Researcher: A glutamate sits on a helix of our target, a branched-chain amino acid ABC transporter substrate-binding protein, amid both polar and hydrophobic residues.

The target sequence is: MSIEDTNKIDMIGILKNNESVISLGITDHLSWNDEINNHLFLLQEKINSYLRFIESGEIYESFPTAKGKVDFLIEVFFQYKIPQECINFLDKVNELLSSTNIRLRYEETDNC

The starting nanobody, numbered sequentially along its chain, is: EVQLVESGGGVVQPGGSLRLSCAASGFVVRFSNMYWYRQAAGIERELIASIDAFGKINYADSVKGRFTISRDNSENTMYLQMNSLRAEDTGLYYCVKKSLILISGLELGLVWGQGTLVTVSS

Modelled complex:
Amino acid sequence: MSIEDTNKIDMIGILKNNESVISLGITDHLSWNDEINNHLFLLQEKINSYLRFIESGEIYESFPTAKGKVDFLIEVFFQYKIPQECINFLDKVNELLSSTNIRLRYEETDNC
Amino acid sequence: EVQLVESGGGVVQPGGSLRLSCAASGFVVRFSNMYWYRQAAGIERELIASIDAFGKINYADSVKGRFTISRDNSENTMYLQMNSLRAEDTGLYYCVKKSLILISGLELGLVWGQGTLVTVSS
């Protein structure tokens, strides 16, 4: 399962509008009604798994199309609207990554 | 398993040169923020040189113009070229990398090598 399977890469590809960037996707299907801190811990561990996958170079072995590319975007696709605590957490993660070639974004995949 | 192994330390006279090497395993040097620190006896560790994932380099004022940090991505190795060495450069030199593993959501950690000893004496 998506975020609950912390050792698995959910999606990987080339960024559509910038072919020099490797895009990695996290899917987060969990609601935010209860246990926000536990949900944030799962999200942190999932992000750590992605960071390890990139830093170790395993990404180039597992996804050979990435060879020669050095810029990475991690996108989190949330099924539910995220609370301010999650926004603050993701902003802090991006701040910590600011000296690296890795950036993090998120999208809320609300149904219309 | 991330490992950093420093080498190239030794005894040298003032004005001499040394080249330190940091062989890395378990991670890709090219994507890492990496550092050289040194520690003289009785003093706190000093950050002396850094190179980030973009290739941006910074030096402490105490070594600027004398020391050069570099990396060889094909050998997964970082270097510190030390020229015009002085007695005050004596100390234990550490290779350090920034870990990309988030710790308690507050900061990225550091991974340290064991150090290589540089002694500048006449």

Modeller: Every structure and outcome here is a computed prediction, not an assay result. Each step alters the template, meaning the best design so far.

Researcher: What does V28R/G105Y do, in CDR1 and CDR3?

Modeller: It ranks about the same, so the start remains the template. R28 forms a backbone-to-backbone hydrogen bond with target E55, while Y105 finds no lasting contact. The start has no reliable pose for comparison.

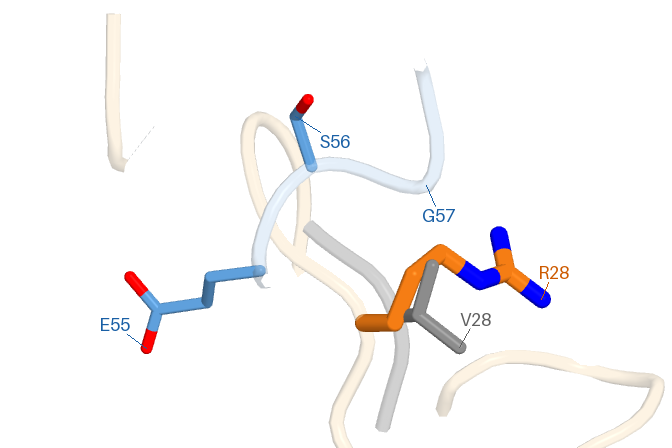
V28R beside target E55, S56 and G57, with the old side chain gray, the new one orange and target residues blue. In every panel, a dashed line is a polar contact in that particular model; the text follows the consensus of the predictions, so the two can differ.

Researcher: And G26L/S32R, both in CDR1?

Modeller: That ranks worse and is dropped. Neither version is placed reliably on the target, so contacts cannot explain it.

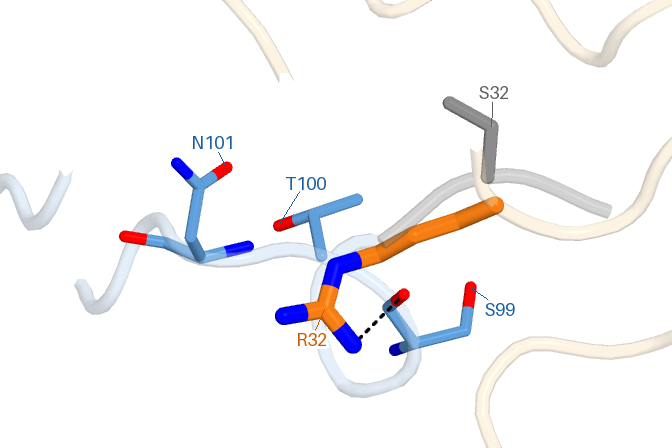
S32R near target S99, T100 and N101, with the old binder overlaid on the new pose.

Researcher: What about I103T in CDR3?

Modeller: It ranks far better and becomes the template. The backbone of T103 hydrogen-bonds to target Q44. Since that bond needs no particular side chain, the gain may come from shedding a bulky hydrophobic group beside a polar residue.

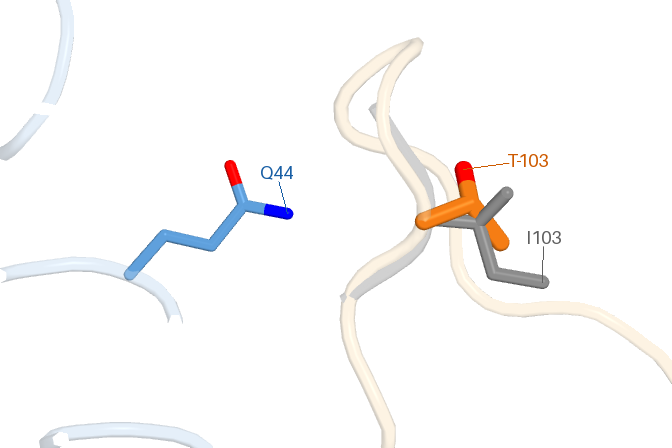
I103T beside target Q44.

Researcher: Suppose we try V29I/T103G?

Modeller: The ranking hardly moves, and T103 stays. Glycine keeps the backbone bond to target Q44, suggesting that threonine's hydroxyl is dispensable. CDR1 position 29 makes no consistent contact either way.

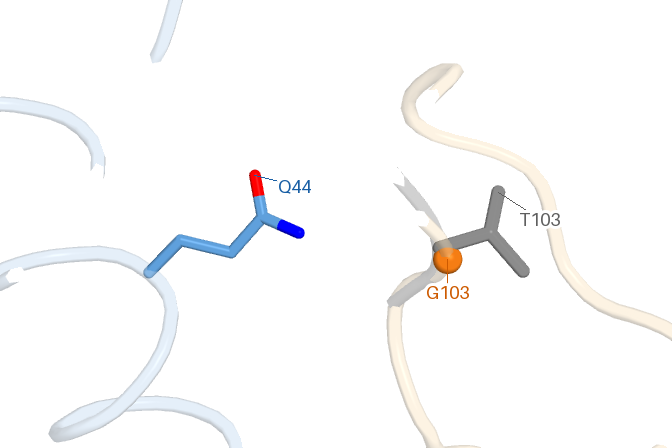
T103G beside target Q44.

Researcher: How does D52E/F54K fare in CDR2?

Modeller: Far better, and both replacements carry forward. The longer E52 reaches target S99, where aspartate has no stable contact. K54 keeps phenylalanine's contacts with target S99 and T100, loses N101, and hydrogen-bonds to the S98 backbone. Binder R30 gains a hydrogen bond to target N101. Flexible polar side chains plausibly suit this polar loop, though neither replacement can take sole credit.

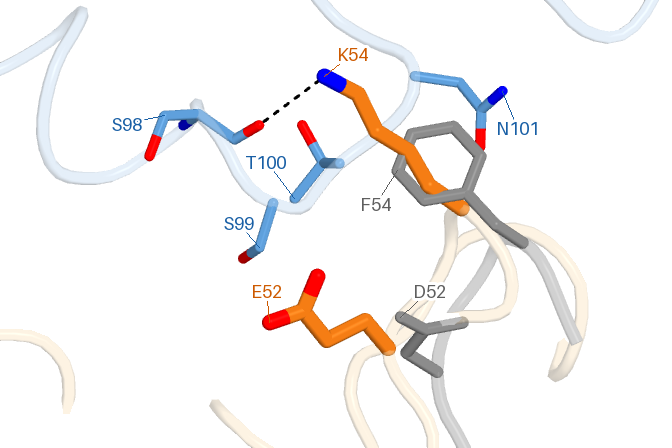
D52E/F54K against target S98, S99, T100 and N101.

Researcher: What happens with F31L/K98E, in CDR1 and CDR3?

Modeller: The pair ranks better and joins the template. L31 retains the target's hydrophobic patch of I54, V70 and F72, giving up Y60. Binder position 98 only grazes target E55 with either charge. Elsewhere, binder L100 gains a backbone hydrogen bond to E55, and I101 settles against target N48. Which replacement helps is unresolved.

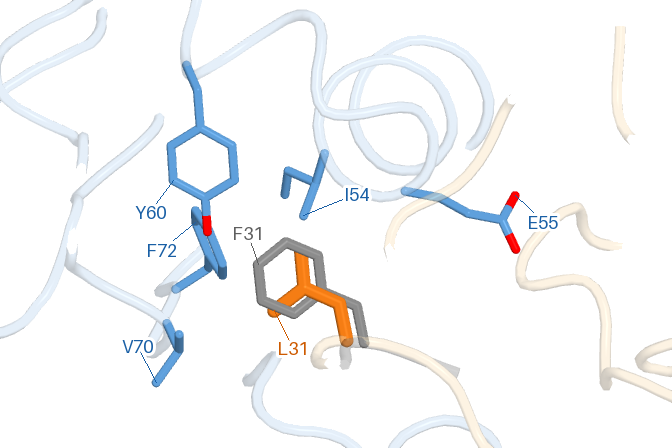
F31L among target I54, E55, Y60, V70 and F72.

Researcher: And K54L/I101V?

Modeller: It ranks level with the template, which stays. L54 exchanges the bond to target S98 for a backbone bond with S99, contacts N101, and removes a positive charge near target R103. In CDR3, the shorter V101 loses target L51 and R52 and only brushes N48. Gains and losses may cancel.

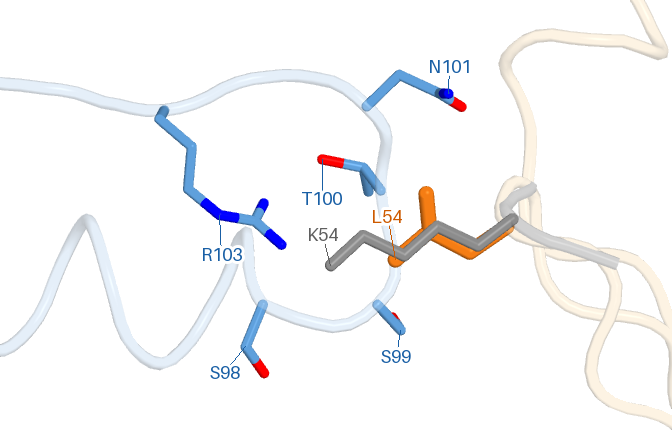
K54L beside target S98, S99, T100, N101 and R103.

Researcher: What about two CDR1 tyrosines, F27Y/V28Y?

Modeller: This step ranks far worse and is discarded. Both positions keep their contacts with target E55, and Y28 adds G57 and Y60, but binder L100 loses its backbone bond to E55. Extra bulk might disturb CDR3, though the contacts hardly explain so large a drop.

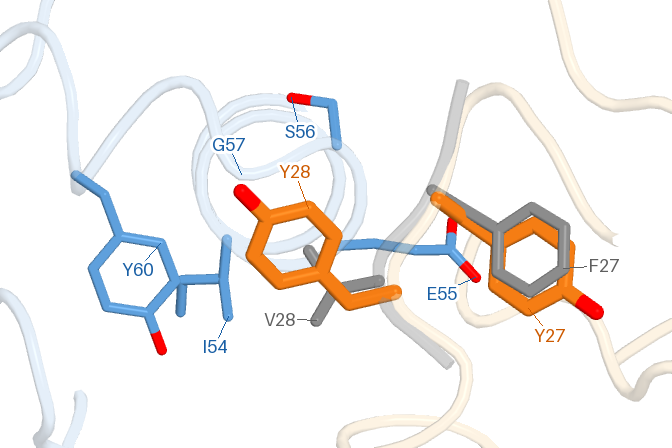
F27Y/V28Y near target I54, E55, S56, G57 and Y60.

Researcher: Where does K97H/L102H, in CDR3, rank?

Modeller: Far worse, so the template holds. H97 hydrogen-bonds to target E55 in place of a salt bridge. Binder L102 lies against target Q44, N48, L51 and V93, with backbone bonds to Q44 and N48; H102 keeps none of this. Its neighbours I101 and T103 also release N48 and Q44, suggesting that leucine anchors this stretch.

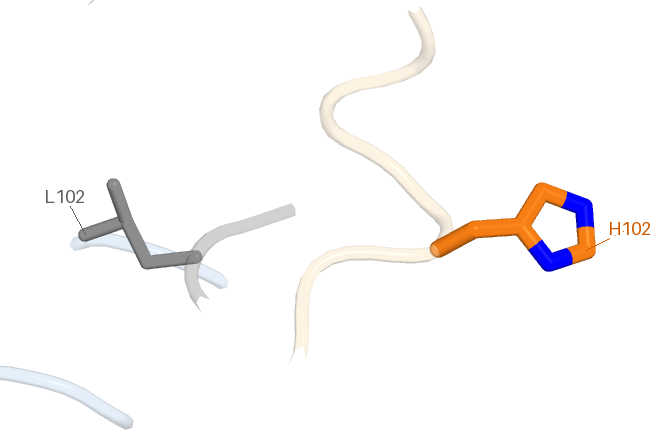
L102H, with the old binder overlaid on the new pose.

Researcher: What follows from L31R/S104K?

Modeller: It ranks far worse and is not kept. R31 hydrogen-bonds to target Y60 and the K69 backbone but leaves I54, and binder R30 loses target N101. CDR3 position 104 skims target Q44 either way. Placing a charge in the hydrophobic patch is the likelier cost.

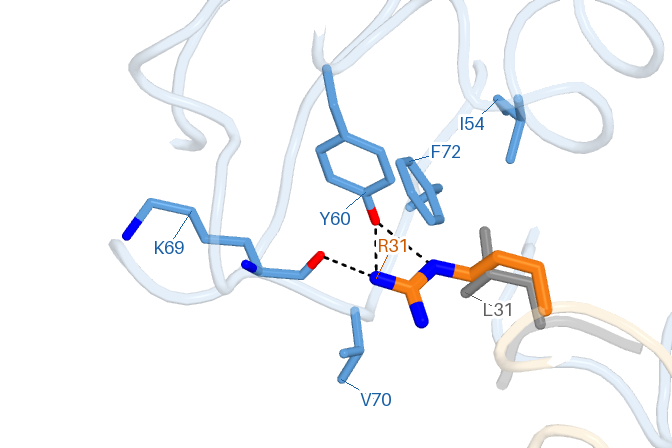
L31R among target I54, Y60, K69, V70 and F72.

Researcher: And F27K/I101S?

Modeller: That pair also ranks far worse and is set aside. K27 gives up the ring's packing against target E55 and just brushes S56. S101 loses target L51 and R52, scarcely reaching N48. Binder R30 and L31 lose target N101 and V70, respectively. Removing hydrophobic surface from two loops probably loosens the fit.

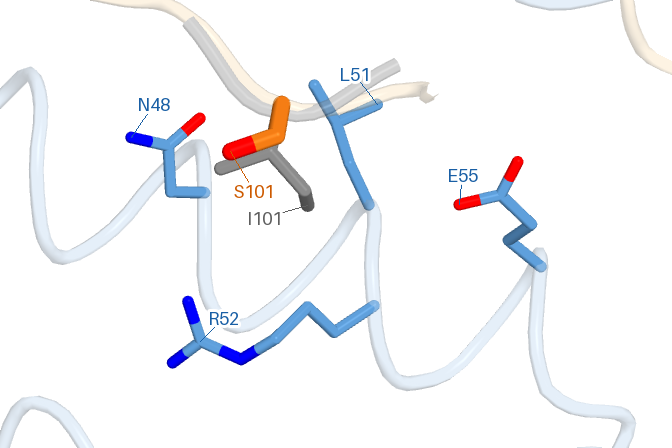
I101S near target N48, L51, R52 and E55.

Researcher: How about E52N/K54L?

Modeller: Neither the ranking nor the template really changes. N52 still rests on target S99. L54 covers target S99, T100 and N101 without bonding to S98, while binder A53 gains a backbone bond with S99. This loop apparently accepts uncharged partners too.

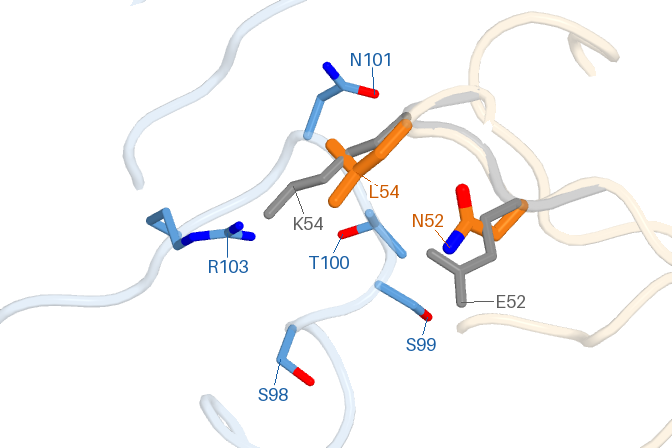
E52N/K54L beside target S98, S99, T100, N101 and R103.

Researcher: What does G26A/N33G do in CDR1?

Modeller: It ranks far worse and is dropped. A26 stays peripheral, but G33 cannot make asparagine's hydrogen bond to target S99. Binder E52 and K54 also lose their packing there, and R30 loses target N101. N33 may steady the binder against this whole loop.

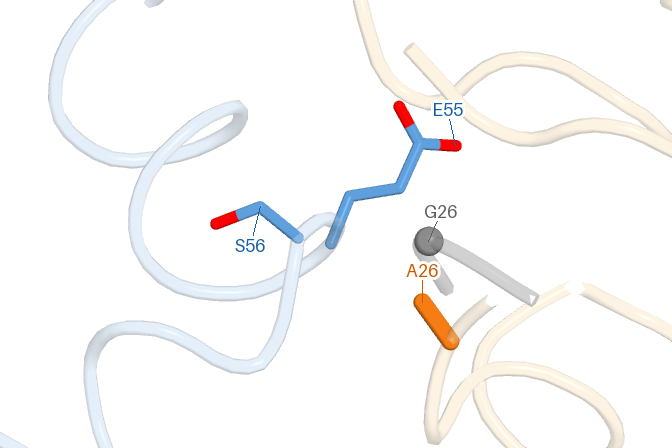
G26A near target E55 and S56, with the old binder overlaid on the new pose.

Researcher: And N33R alone?

Modeller: Arginine ranks worse, so N33 stays. The hydrogen bond to target S99 dwindles to a glancing contact, binder K54 comes off S99, and R30 again loses target N101. This isolates position 33, where a short amide seems to fit better than a long charged chain.

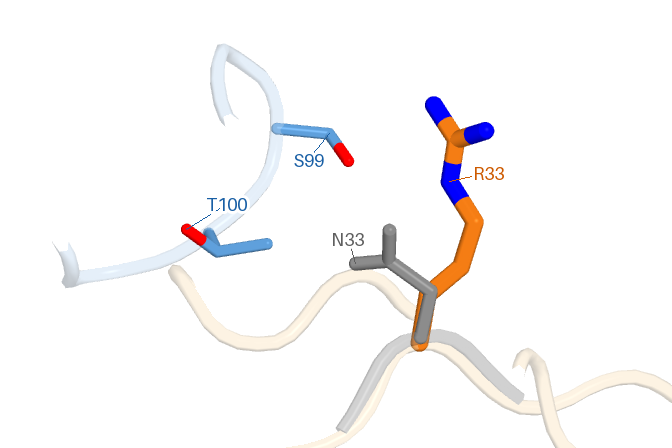
N33R beside target S99 and T100.

Researcher: What if E52N/I101V come together?

Modeller: They rank about even with the template, which stands. N52 keeps target S99. V101 again sheds most of its packing, and binder R30 loses target N101. Binder L31 picks up target Y60 and L102 picks up I47, perhaps compensating.

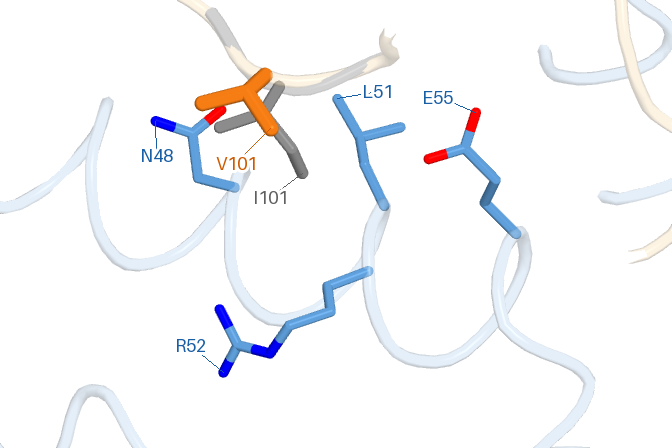
I101V near target N48, L51, R52 and E55.

Researcher: How does L100Q/I101P compare?

Modeller: It ranks far worse, and neither replacement is kept. Q100 contacts target L51 but forfeits leucine's packing and backbone bond with E55. P101 loses target L51 and R52 and only skims N48. Proline restricts the backbone and may distort CDR3, although its effect is not isolated.

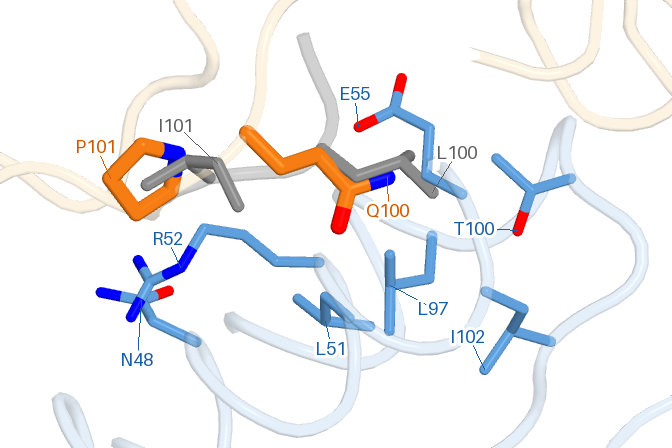
L100Q/I101P among target N48, L51, R52, E55, L97, T100 and I102.

Researcher: And G26L/K97Q?

Modeller: The ranking is essentially unchanged, so the template remains. L26 stays at the margin. Q97 replaces the salt bridge to target E55 with a hydrogen bond, and the binder's own S99 adds another. Binder K54 gains a backbone bond with target S99. Neutral donors seem able to serve E55.

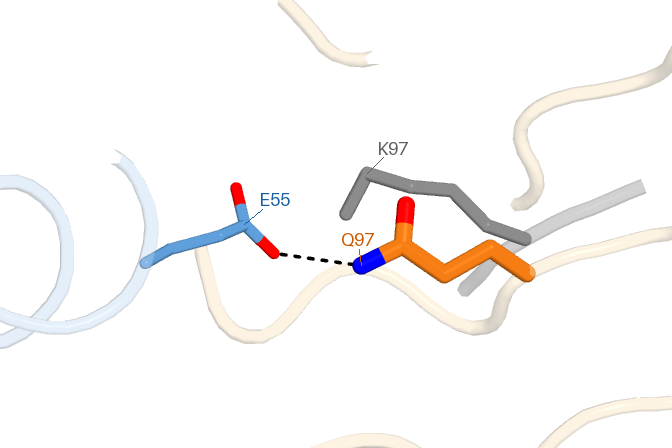
K97Q beside target E55.

Researcher: What about L102Q/E107L in CDR3?

Modeller: This ranks far worse and is rejected. Q102 keeps target N48 but loses Q44, L51 and V93, and binder T103 loses its bond to Q44. Position 107 gives up only a faint contact with target L96, so the missing leucine at 102 is the more plausible cause.

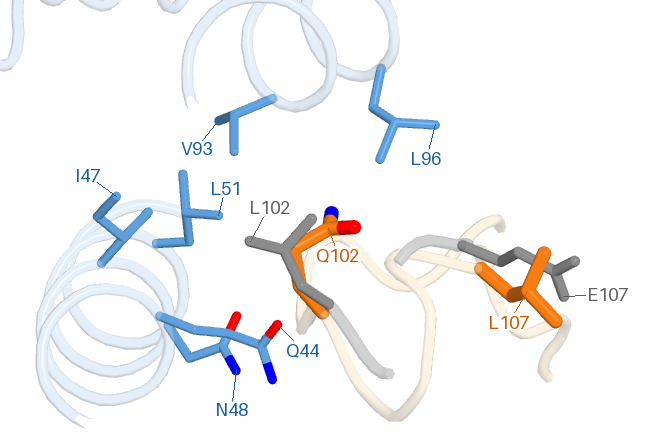
L102Q/E107L near target Q44, I47, N48, L51, V93 and L96.

Researcher: Where does V28L/L106N land?

Modeller: It ranks about the same and is not adopted. L28 keeps the backbone bond with target E55 and adds G57 and Y60. In CDR3, N106 keeps target K92 but loses F89. Binder S32 gains a bond to E55 as L100 loses one, and I101 leaves target N48 and R52. The changes may offset each other.

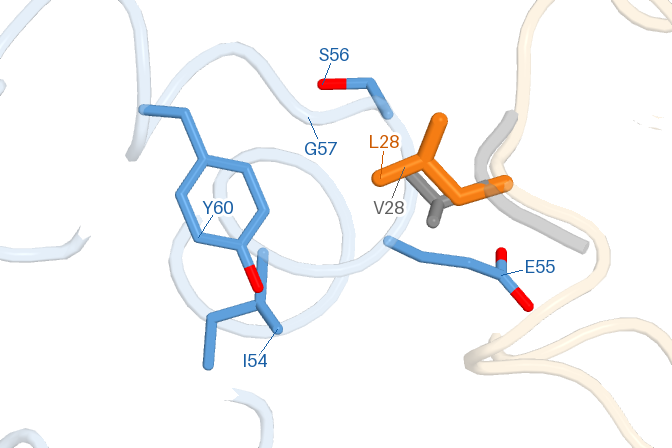
V28L near target I54, E55, S56, G57 and Y60.

Researcher: Which design is best overall?

Modeller: The template carrying F31L/D52E/F54K/K98E/I103T ranks far better than the start and has a confidently predicted interface.

Its sequence is: EVQLVESGGGVVQPGGSLRLSCAASGFVVRLSNMYWYRQAAGIERELIASIEAKGKINYADSVKGRFTISRDNSENTMYLQMNSLRAEDTGLYYCVKESLILTSGLELGLVWGQGTLVTVSS

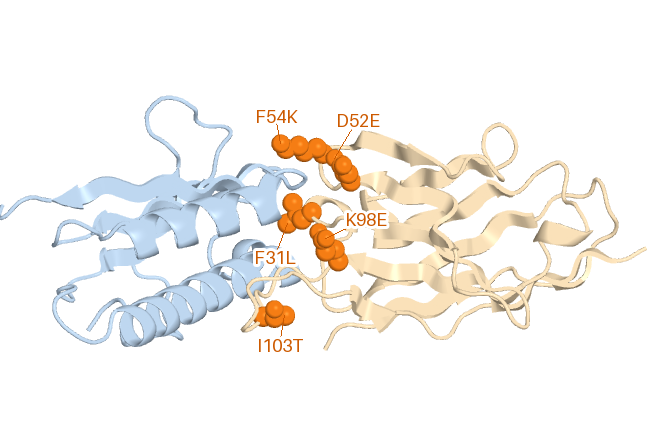
The final complex, with the target pale blue, the binder pale orange and side chains that differ from the start as orange spheres.

Researcher: So what does this target want from a binder?

Modeller: The predictions favor surrounding target E55 with backbone bonds from binder V28 and L100, packing from F27 and L100, and a donor such as lysine or glutamine at 97. They favor hydrophobic binder residues nearby: L31 against target I54, V70 and F72, L102 against target L51 and V93, and isoleucine or valine at 101. Binder L106 and L108 extend that surface to target F89, K92 and L96.

At binder position 103, threonine or glycine suits the backbone bond to target Q44. The target's S99 loop favors binder N33, while accepting glutamate or asparagine at 52 and lysine or leucine at 54.

The predictions disfavor arginine at 33. On evidence from paired replacements, they also argue against glycine there, charge at 27 or 31, tyrosines at both 27 and 28, and polar residues or proline across binder positions 100 to 102.